Side-chain changes in an antibody Fv directed at an Actinomycetota endonuclease

The target is an endonuclease from Actinomycetota: MNATTTITSKAHAAVRRYLEIKGYAVVEDGWAHGQDAVDFIARDGDALVFITTQVRDNVGEGIPEIARDRKAFERIAAAYLTDADITDCAVRLDTVSLLVIGNDRALLKHHINALGEVG

The starting Fv, numbered sequentially along each chain, is: VH: EVKLVESGGDLVKPGGSLKLSCAASGFTFSDYAMSWVRQTPDKRLEWVATIRLDGGITYYPDSVKGRFTISRDNAKNTLYLQMSSLKSEDTAMYYCARRPPFSYGALDYWGQGTTVTVSS VL: DIELTQSPSSLTVTAGEKVTMSCKSSQSLYISGTDKNTLTWYQQKPGQPPKLLIYWASTRYSGVPDRFTGSGSGRDFTLTISSVQAEDLAVYYCQNYYGSRATFGAGTKLELK

Backbone model:
């Protein structure tokens, strides 16, 4: 029951606005295939960006860290490209973490190309 | 108050064409993906088309792909379905429906529908 | 290709009874690492369009009475009405979203004696 946090529509809308301000063109907000899901799919120039998010409202826990699952990303990216009949498209995974700290206030951390930051 | 009003349903012959409209009000139309869903005479529901917020991405099942085109005019708050090469199995009540964000395909508001009958 | 099988096709009950109906999916609808399943329930009263009841298998849409409960995970889902009222006369549809495609079950018709 309490193992899963549902992202609020307000927090999700804030991330979407952030992406648009950064120049991304959002094409999907919530896309699932099989057991995989992604919170946004957006275009950044010629690239198609898959975006996972996590939202936390407990300041004492800090900004949430998002697991970077390469296999899940590869599955959902392949599924989306097939479903949308897209060929020859660069893809990447971004993560966006949001920590809610008050009424309509949040800290945001964006990792561009999160799988390219191999540690 | 969210309101969706479909129009343009008619009686047409096989092979004919028809354009449906859906007028939206009570919400920021450009923030929502929109779908057409039809209900056949046997009361089965069938998804027909989806269009994303900016109108650049559209999706169709194989049963209508190549024959139907979904489009939107965000300035006029209007969704369209252009139907061509109509077949008797396209006879149905056609609903315009709104997809809320983060619902993974749920449709939270539906119009009253418009009836398309394809008959000789 | 996801198939949704609803059972029974129809139910006749007395007002106040508890009702359950089933939706079974040909593939798992569970999203890994979450409590979410991509299954949605709609209510369609006679002469009206469908209305959203439940999404994510168990989350009630705004304004839906407490007597409606969605449950299940993976491939097997249940809609329960804890005490059926006269206004619940309707056809109930399950729906799944998989990729960019939606699939609906055939519906369960609820009738009152």
């Amino acid at each position: 029951m309490n193992a899963t946090t549902t992202i609020t529509s307000k927090a999700h809308a804030a991330v979407r606005r952030y992406l648009e301000i950064k120049g991304y063109a959002v094409v999907e907000d919530g896309w699932a295939h099989g057991q995989d899901a992604v919170d946004f799919i957006a275009r950044d120039g010629d690239a198609l960006v898959f975006i996972t998010t996590q939202v936390r409202d407990n300041v004492g826990e800090g900004i949430p860290e998002i697991a970077r699952d390469r296999k899940a990303f590869e599955r959902i990216a392949a599924a989306y490209l097939t479903d949308a009949d897209i060929t020859d498209c660069a893809v990447r995974l971004d993560t966006v973490s949001l920590l809610v700290i008050g009424n309509d206030r949040a800290l945001l951390k964006h990792h561009i190309n999160a799988l390219g930051e191999v540690g | 108050e969210v309101k969706l009003v479909e129009s343009g349903g008619d009686l047409v012959k096989p092979g004919g064409s028809l354009k449906l409209s859906c007028a939206a009000s009570g919400f920021t139309f450009s923030d929502y993906a929109m779908s057409w869903v039809r209900q056949t005479p046997d009361k089965r529901l069938e998804w027909v088309a989806t269009i994303r917020l900016d109108g650049g991405i559209t999706y169709y099942p194989d049963s209508v792909k190549g024959r139907f085109t979904i489009s939107r005019d965000n300035a006029k708050n209007t969704l369209y379905l252009q139907m061509s090469s109509l077949k008797s199995e396209d006879t149905a009540m056609y609903y315009c429906a709104r997809r809320p964000p983060f619902s993974y395909g749920a449709l939270d508001y539906w119009g009253q529908g418009t009836t398309v009958t394809v008959s000789s | 290709d996801i198939e949704l099988t609803q059972s029974p096709s129809s139910l006749t009950v007395t007002a106040g009874e508890k009702v359950t109906m089933s939706c079974k999916s040909s593939q798992s609808l569970y999203i890994s690492g979450t409590d979410k399943n991509t299954l949605t329930w709609y209510q369609q009263k006679p002469g009206q369009p469908p209305k959203l009841l439940i999404y994510w298998a168990s989350t009630r849409y705004s304004g839906v009475p407490d007597r409606f409960t969605g449950s299940g995970s993976g491939r097997d889902f249940t809609l329960t009405i804890s005490s059926v009222q006269a206004e619940d006369l309707a056809v109930y549809y399950c729906q799944n979203y998989y990729g960019s495609r939606a699939t609906f079950g055939a519906g369960t018709k609820l009738e009152l004696k």

All structures, and all judgments of whether a change strengthens, weakens or preserves binding, are computed rather than measured.

The first variant has isoleucine in place of VH Ala33, which has no steady contact with the target. The predicted effect is positive, and the change is kept. Ile33 rests against target Glu28, and new contacts nearby include a salt bridge from VH Asp31 to target Arg16. The larger side chain probably fills space that alanine leaves empty.

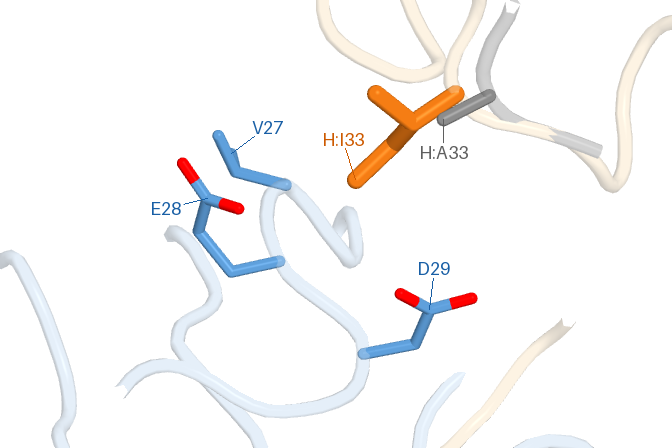
Isoleucine (orange) in place of VH Ala33 (gray), with target Val27, Glu28 and Asp29 (blue). In every panel, a dashed line is a polar contact in that particular model; the discussion ignores those that don't recur across predictions.

Lysine is next tried in place of VL Gly99, whose backbone hydrogen-bonds to that of target Ala32. The variant comes out far behind the best design so far in the prediction. No reliable bound arrangement emerges, perhaps because this close backbone approach accommodates a side chain poorly.

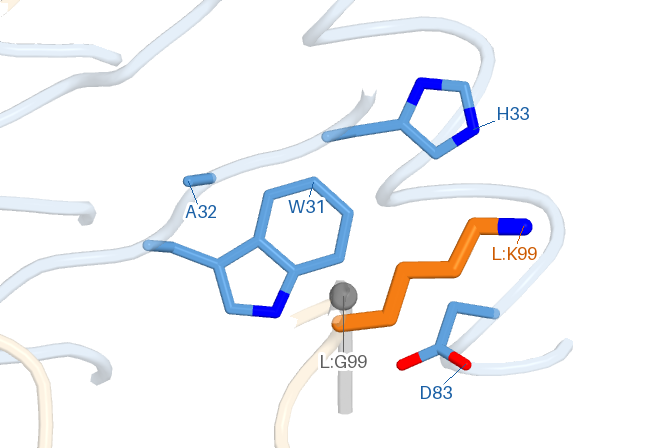
Lysine in place of VL Gly99, with target Trp31, Ala32, His33 and Asp83.

Leucine in place of VH Tyr104 removes a residue that lies against target Gly30, Trp31, Ala32 and Ala37 and hydrogen-bonds to Asp39 and the Val38 backbone. The predicted effect is neutral, and tyrosine stays. Leucine touches only target Gly30, while VH Phe102 gains target Thr8, suggesting that tyrosine's broad reach is dispensable.

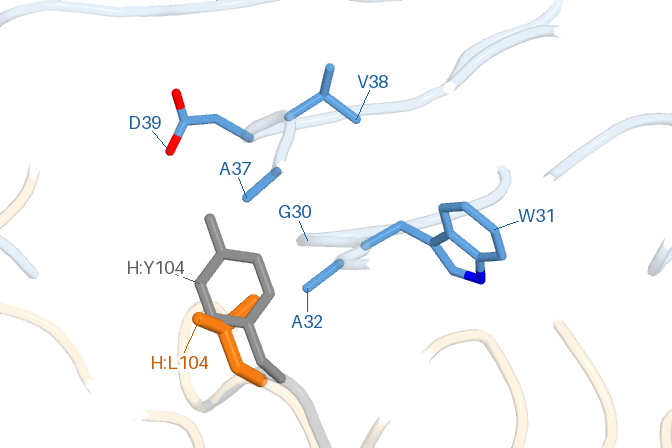
Leucine in place of VH Tyr104, with target Gly30 to Ala32 and Ala37 to Asp39.

A combined VH variant has glutamine in place of Ser30, tyrosine in place of Arg52 and glutamine in place of Tyr104. Ser30 grazes target Arg16, Arg52 touches target Val27 and forms a salt bridge with Glu28, and Tyr104 makes the contacts just described. The predicted effect is strongly negative. The complex cannot be modelled with confidence, and no single change can be blamed.

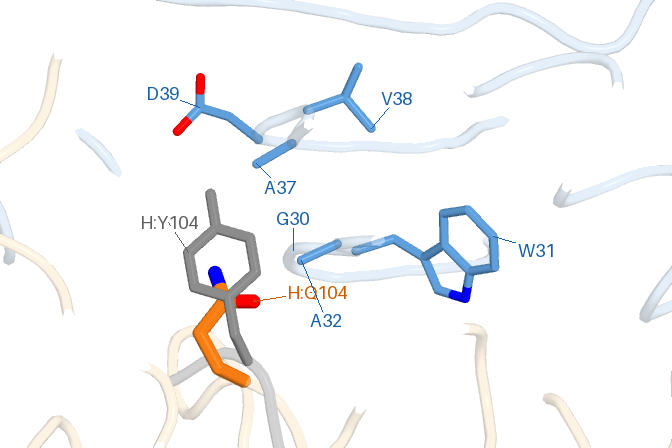
Glutamine in place of VH Tyr104, with target Gly30 to Ala32 and Ala37 to Asp39.

Proline goes in place of VH Leu53, which sits against target Val26 and Val27. This variant falls far behind in the prediction and has no dependable placement on the target. Proline may distort CDR-H2 as well as giving up leucine's hydrophobic reach.

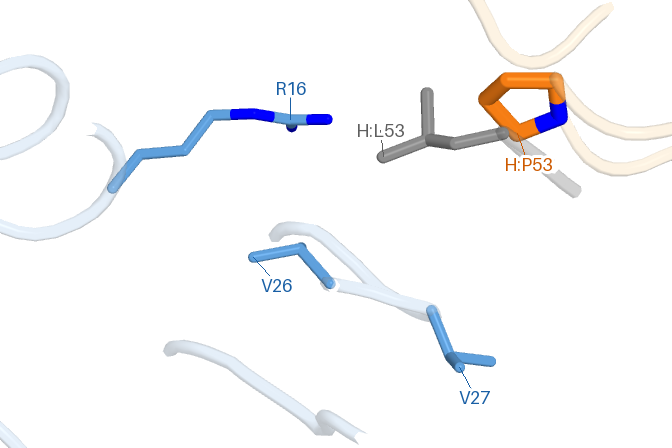
Proline in place of VH Leu53, with target Arg16, Val26 and Val27.

Glycine in place of VL Thr38 removes a side chain that just brushes target Ala32. Predicted binding is about the same, and the change is not kept. Glycine makes no steady contact. Losses elsewhere, at target Ala37 and Val38, may be offset by new VH salt bridges to target Arg43 and Asp85.

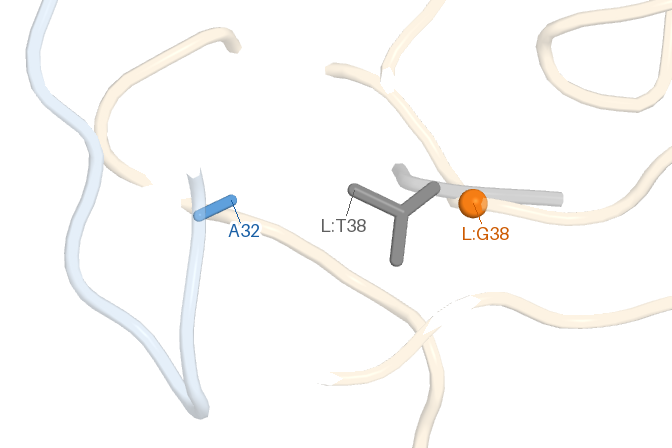
Glycine in place of VL Thr38, with target Ala32.

Valine in place of VH Ile57 shortens a side chain that touches target Val27 and Tyr80. The variant comes out ahead in the prediction and becomes the best design so far. Valine has no steady contact in this model, while VH Phe102 gains target Asp39. These contacts do not readily explain the improvement.

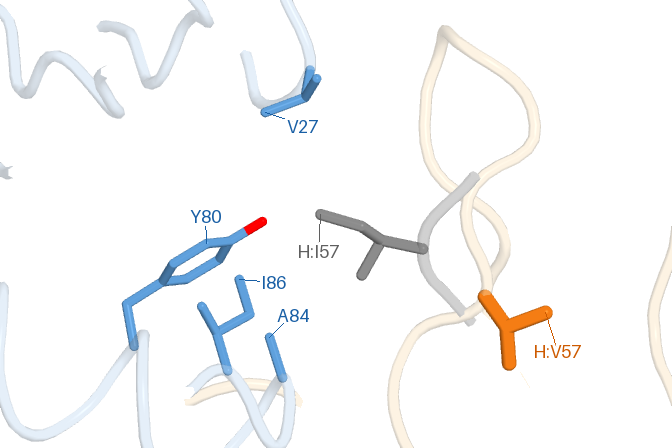
Valine in place of VH Ile57, with target Val27, Tyr80, Ala84 and Ile86.

Tyrosine is then tried in place of VH Leu53, which touches target Val26 and Val27 and now shares a backbone hydrogen bond with the latter. The predicted effect is large and negative. Tyrosine still meets both valines and hydrogen-bonds to target Arg16, but the backbone bond disappears, as does the packing of VH Asp31 against that arginine. The ring may fit poorly among its present neighbours.

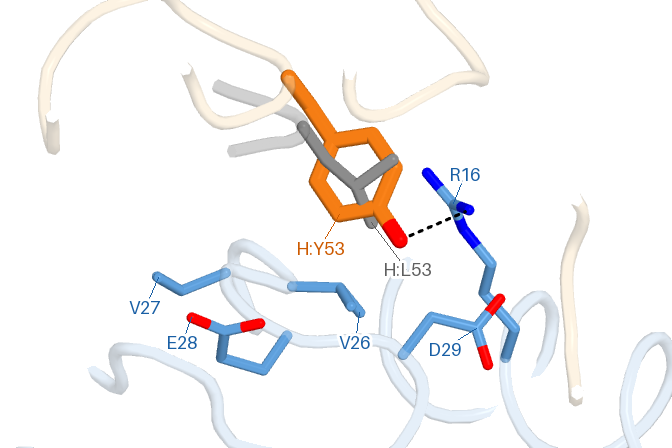
Tyrosine in place of VH Leu53, with target Arg16 and Val26 to Asp29.

Proline in place of VL Tyr97 alters a residue that only skims target Trp31. In the prediction it comes out far behind. Proline makes no steady contact, and with so little direct contact lost, a disturbed CDR-L3 shape is the likelier cause.

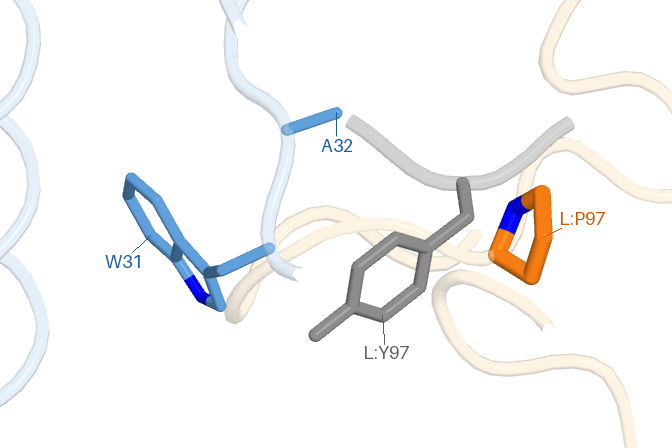
Proline in place of VL Tyr97, with target Trp31 and Ala32.

Leucine stands in place of VL Ile31, which rests on target Ala37. The predicted effect is negative. Leucine meets target Ala32 and Gln35 instead, apparently a poor exchange for the small hydrophobic contact it leaves.

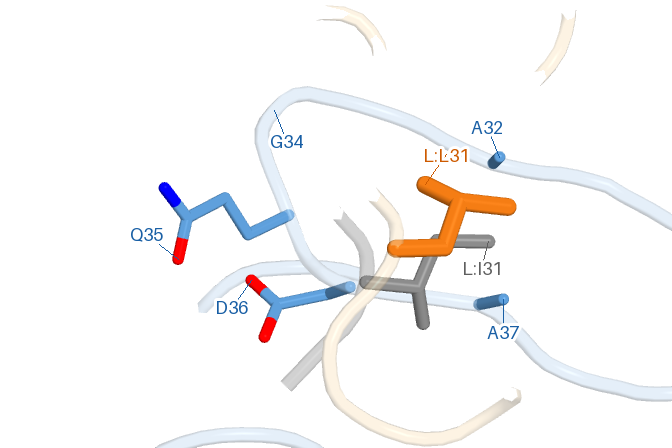
Leucine in place of VL Ile31, with target Ala32, Gln35 and Ala37.

Tyrosine in place of VH Phe102 adds a hydroxyl to a residue that touches target His12 and Asp39 and bonds backbone to backbone with Asp29. The prediction is essentially level, so phenylalanine remains. Tyrosine lies against target Thr8 and His12 and its backbone still bonds to Asp29, suggesting that either ring suits this helix face.

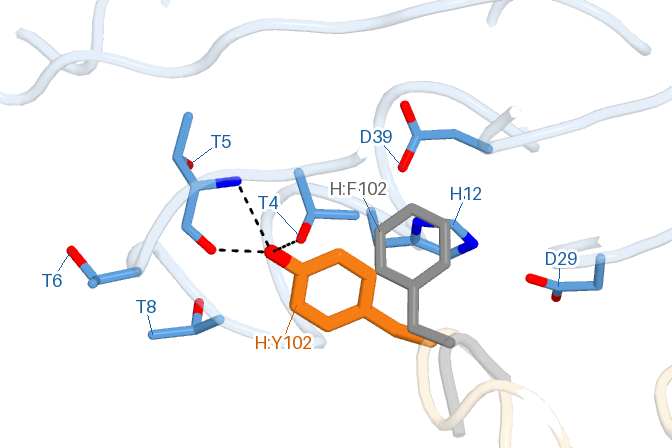
Tyrosine in place of VH Phe102, with target Thr8, His12, Asp29 and Asp39.

Another VH variant combines threonine in place of Arg52, tyrosine in place of Leu53 and isoleucine in place of Tyr104. At this stage Arg52 touches target Val27 and Glu28 and hydrogen-bonds to Tyr80, Leu53 lies on target Val26 and Val27, and Tyr104 spans target Gly30 to Ala32 and Ala37 to Asp39. The predicted effect is positive, and all three changes are carried forward.

The Fv shifts on the target. Thr52 touches target Val27, Ile104 touches target Gly30 and Ala32, and Tyr53 covers both valines while hydrogen-bonding to target Arg16 and Asp29. VH Tyr59 gains hydrogen bonds to target Glu28 and Tyr80, while VH Asp31 parts from target Arg16. Smaller residues at VH 52 and 104 may let Tyr53 settle as it could not alone, although the contributions cannot be separated.

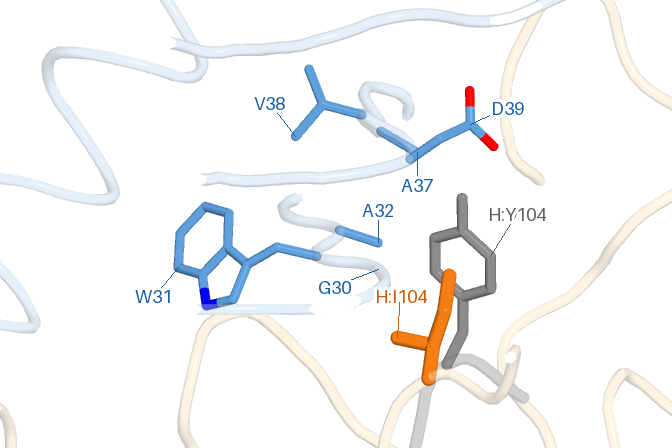
Isoleucine in place of VH Tyr104, with target Gly30 to Ala32 and Ala37 to Asp39.

Phenylalanine goes in place of VH Asp31, now without a steady target contact. The variant comes out behind in the prediction. The ring only grazes target Arg16, so it probably exposes hydrophobic surface for little return.

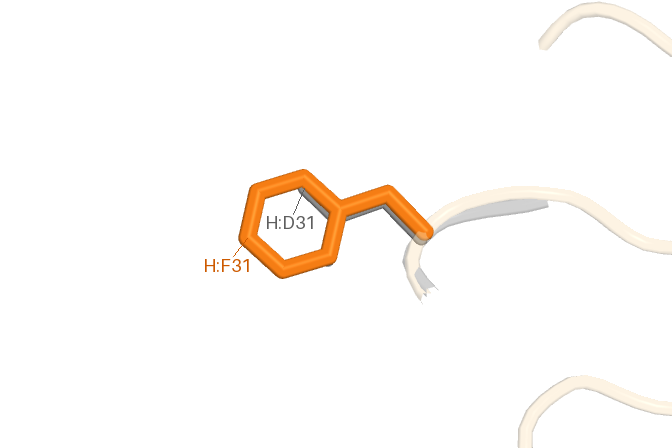
Phenylalanine in place of VH Asp31, with no target residue near enough to draw.

Tyrosine in place of VL Gly99 again alters the backbone partner of target Ala32. The predicted effect is strongly negative. The ring reaches target His33, Ala79 and Asp83, but the Ala32 bond is lost, along with backbone bonds from VL Ser100 to target Asp83 and from VH Phe102 to target Asp29. As with lysine, bulk seems to prevent a close backbone fit.

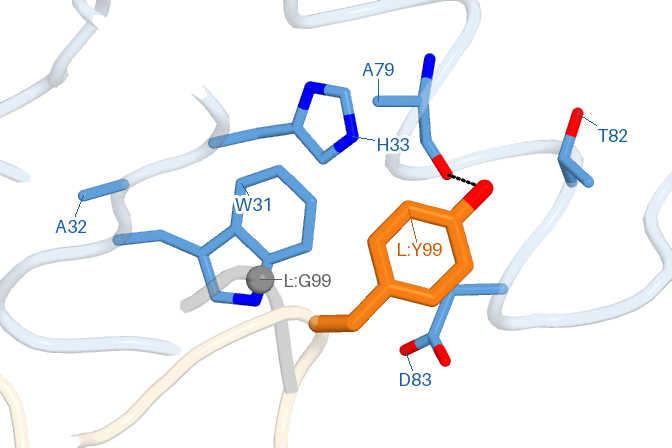
Tyrosine in place of VL Gly99, with target Ala32, His33, Ala79 and Asp83.

Lysine in place of VL Tyr55 changes a framework residue with no steady target contact. Predicted binding hardly moves, and tyrosine is retained. Lysine does not engage the target either, which probably accounts for the tolerance.

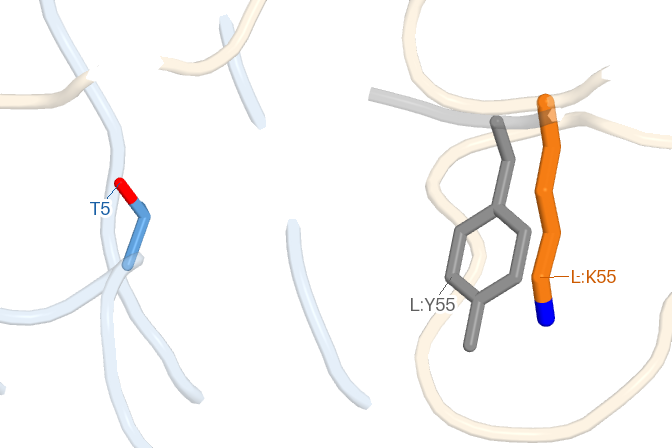
Lysine in place of VL Tyr55, with target Thr5.

Leucine in place of VL Ile31 recurs in the shifted complex, where isoleucine still touches target Ala37. This time the predicted effect is neutral, and isoleucine stays. Leucine now reaches target Ala32 and Gln35 without leaving Ala37, which may be why the earlier penalty is absent.

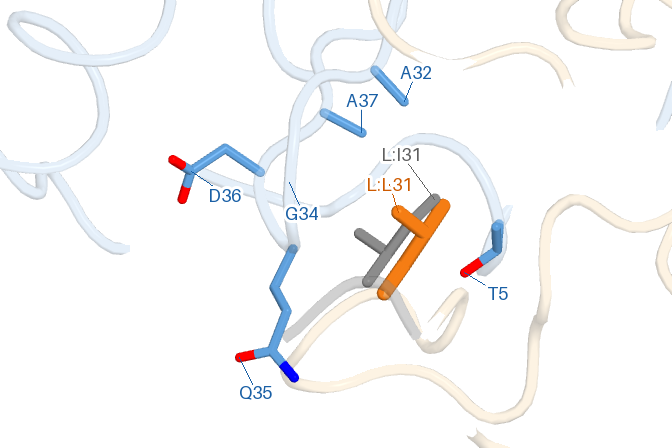
Leucine in place of VL Ile31, with target Thr5, Ala32, Gln35 and Ala37.

A further VH variant has arginine in place of both Tyr59 and Pro101, and tyrosine in place of Phe102. Tyr59 hydrogen-bonds to target Glu28 and Tyr80 and touches Ala84, Pro101 brushes target Asp29, and Phe102 covers target Thr8, Ser9 and His12. The variant comes out far behind in the prediction. Arg59 forms salt bridges with target Glu28 and Asp83, but Arg101 lies close to the like-charged target Arg16, and Tyr102 keeps only target His12. Repulsion and lost packing may outweigh the new bridges, though neither arginine is tested alone.

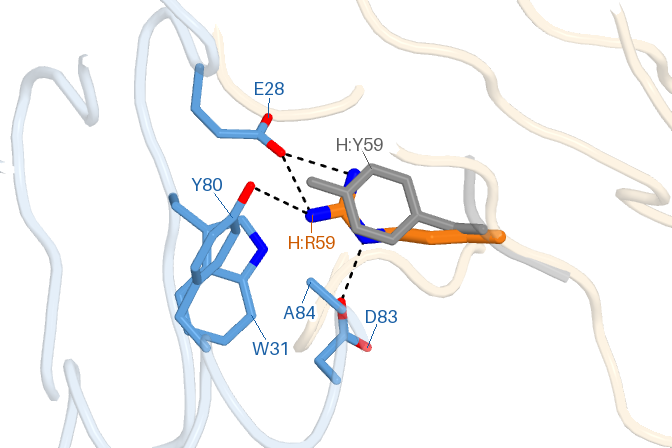
Arginine in place of VH Tyr59, with target Glu28, Tyr80, Asp83 and Ala84.

The best design overall carries VH Ile33, Thr52, Tyr53, Val57 and Ile104, with VL unchanged. It comes out far ahead of the starting Fv in the prediction, with a confidently modelled interface.

Its sequence is: VH: EVKLVESGGDLVKPGGSLKLSCAASGFTFSDYIMSWVRQTPDKRLEWVATITYDGGVTYYPDSVKGRFTISRDNAKNTLYLQMSSLKSEDTAMYYCARRPPFSIGALDYWGQGTTVTVSS VL: DIELTQSPSSLTVTAGEKVTMSCKSSQSLYISGTDKNTLTWYQQKPGQPPKLLIYWASTRYSGVPDRFTGSGSGRDFTLTISSVQAEDLAVYYCQNYYGSRATFGAGTKLELK

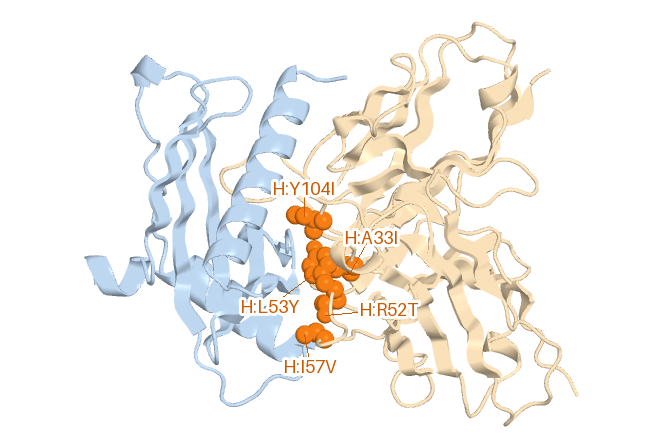
The final complex, with the target in pale blue, the Fv in pale orange and the changed side chains as orange spheres.

The predictions favor a binder whose VH covers the target stretch from Val26 to Asp29. Isoleucine at VH 33 packs against target Glu28, which also takes a salt bridge from VH Arg99 and a hydrogen bond from VH Tyr59, and the smaller valine is preferred to isoleucine at VH 57. Tyrosine at VH 53 links target Arg16 and Asp29, but is favored only in combination with VH Thr52 and Ile104. An aromatic ring at VH 102 suits the target helix around His12.

In VL, the predictions favor a close fit to the following target segment: glycine at 99 for the backbone bond to target Ala32, an aliphatic side chain at 31 that keeps hold of target Ala37, and the retained VL Ser32, Tyr98 and Ser100 bonding to target Gln35, Gly34 and Asp83, respectively. They disfavor bulk at VL 99, proline at VH 53 or VL 97, phenylalanine at VH 31 and, less certainly, positive charge beside target Arg16.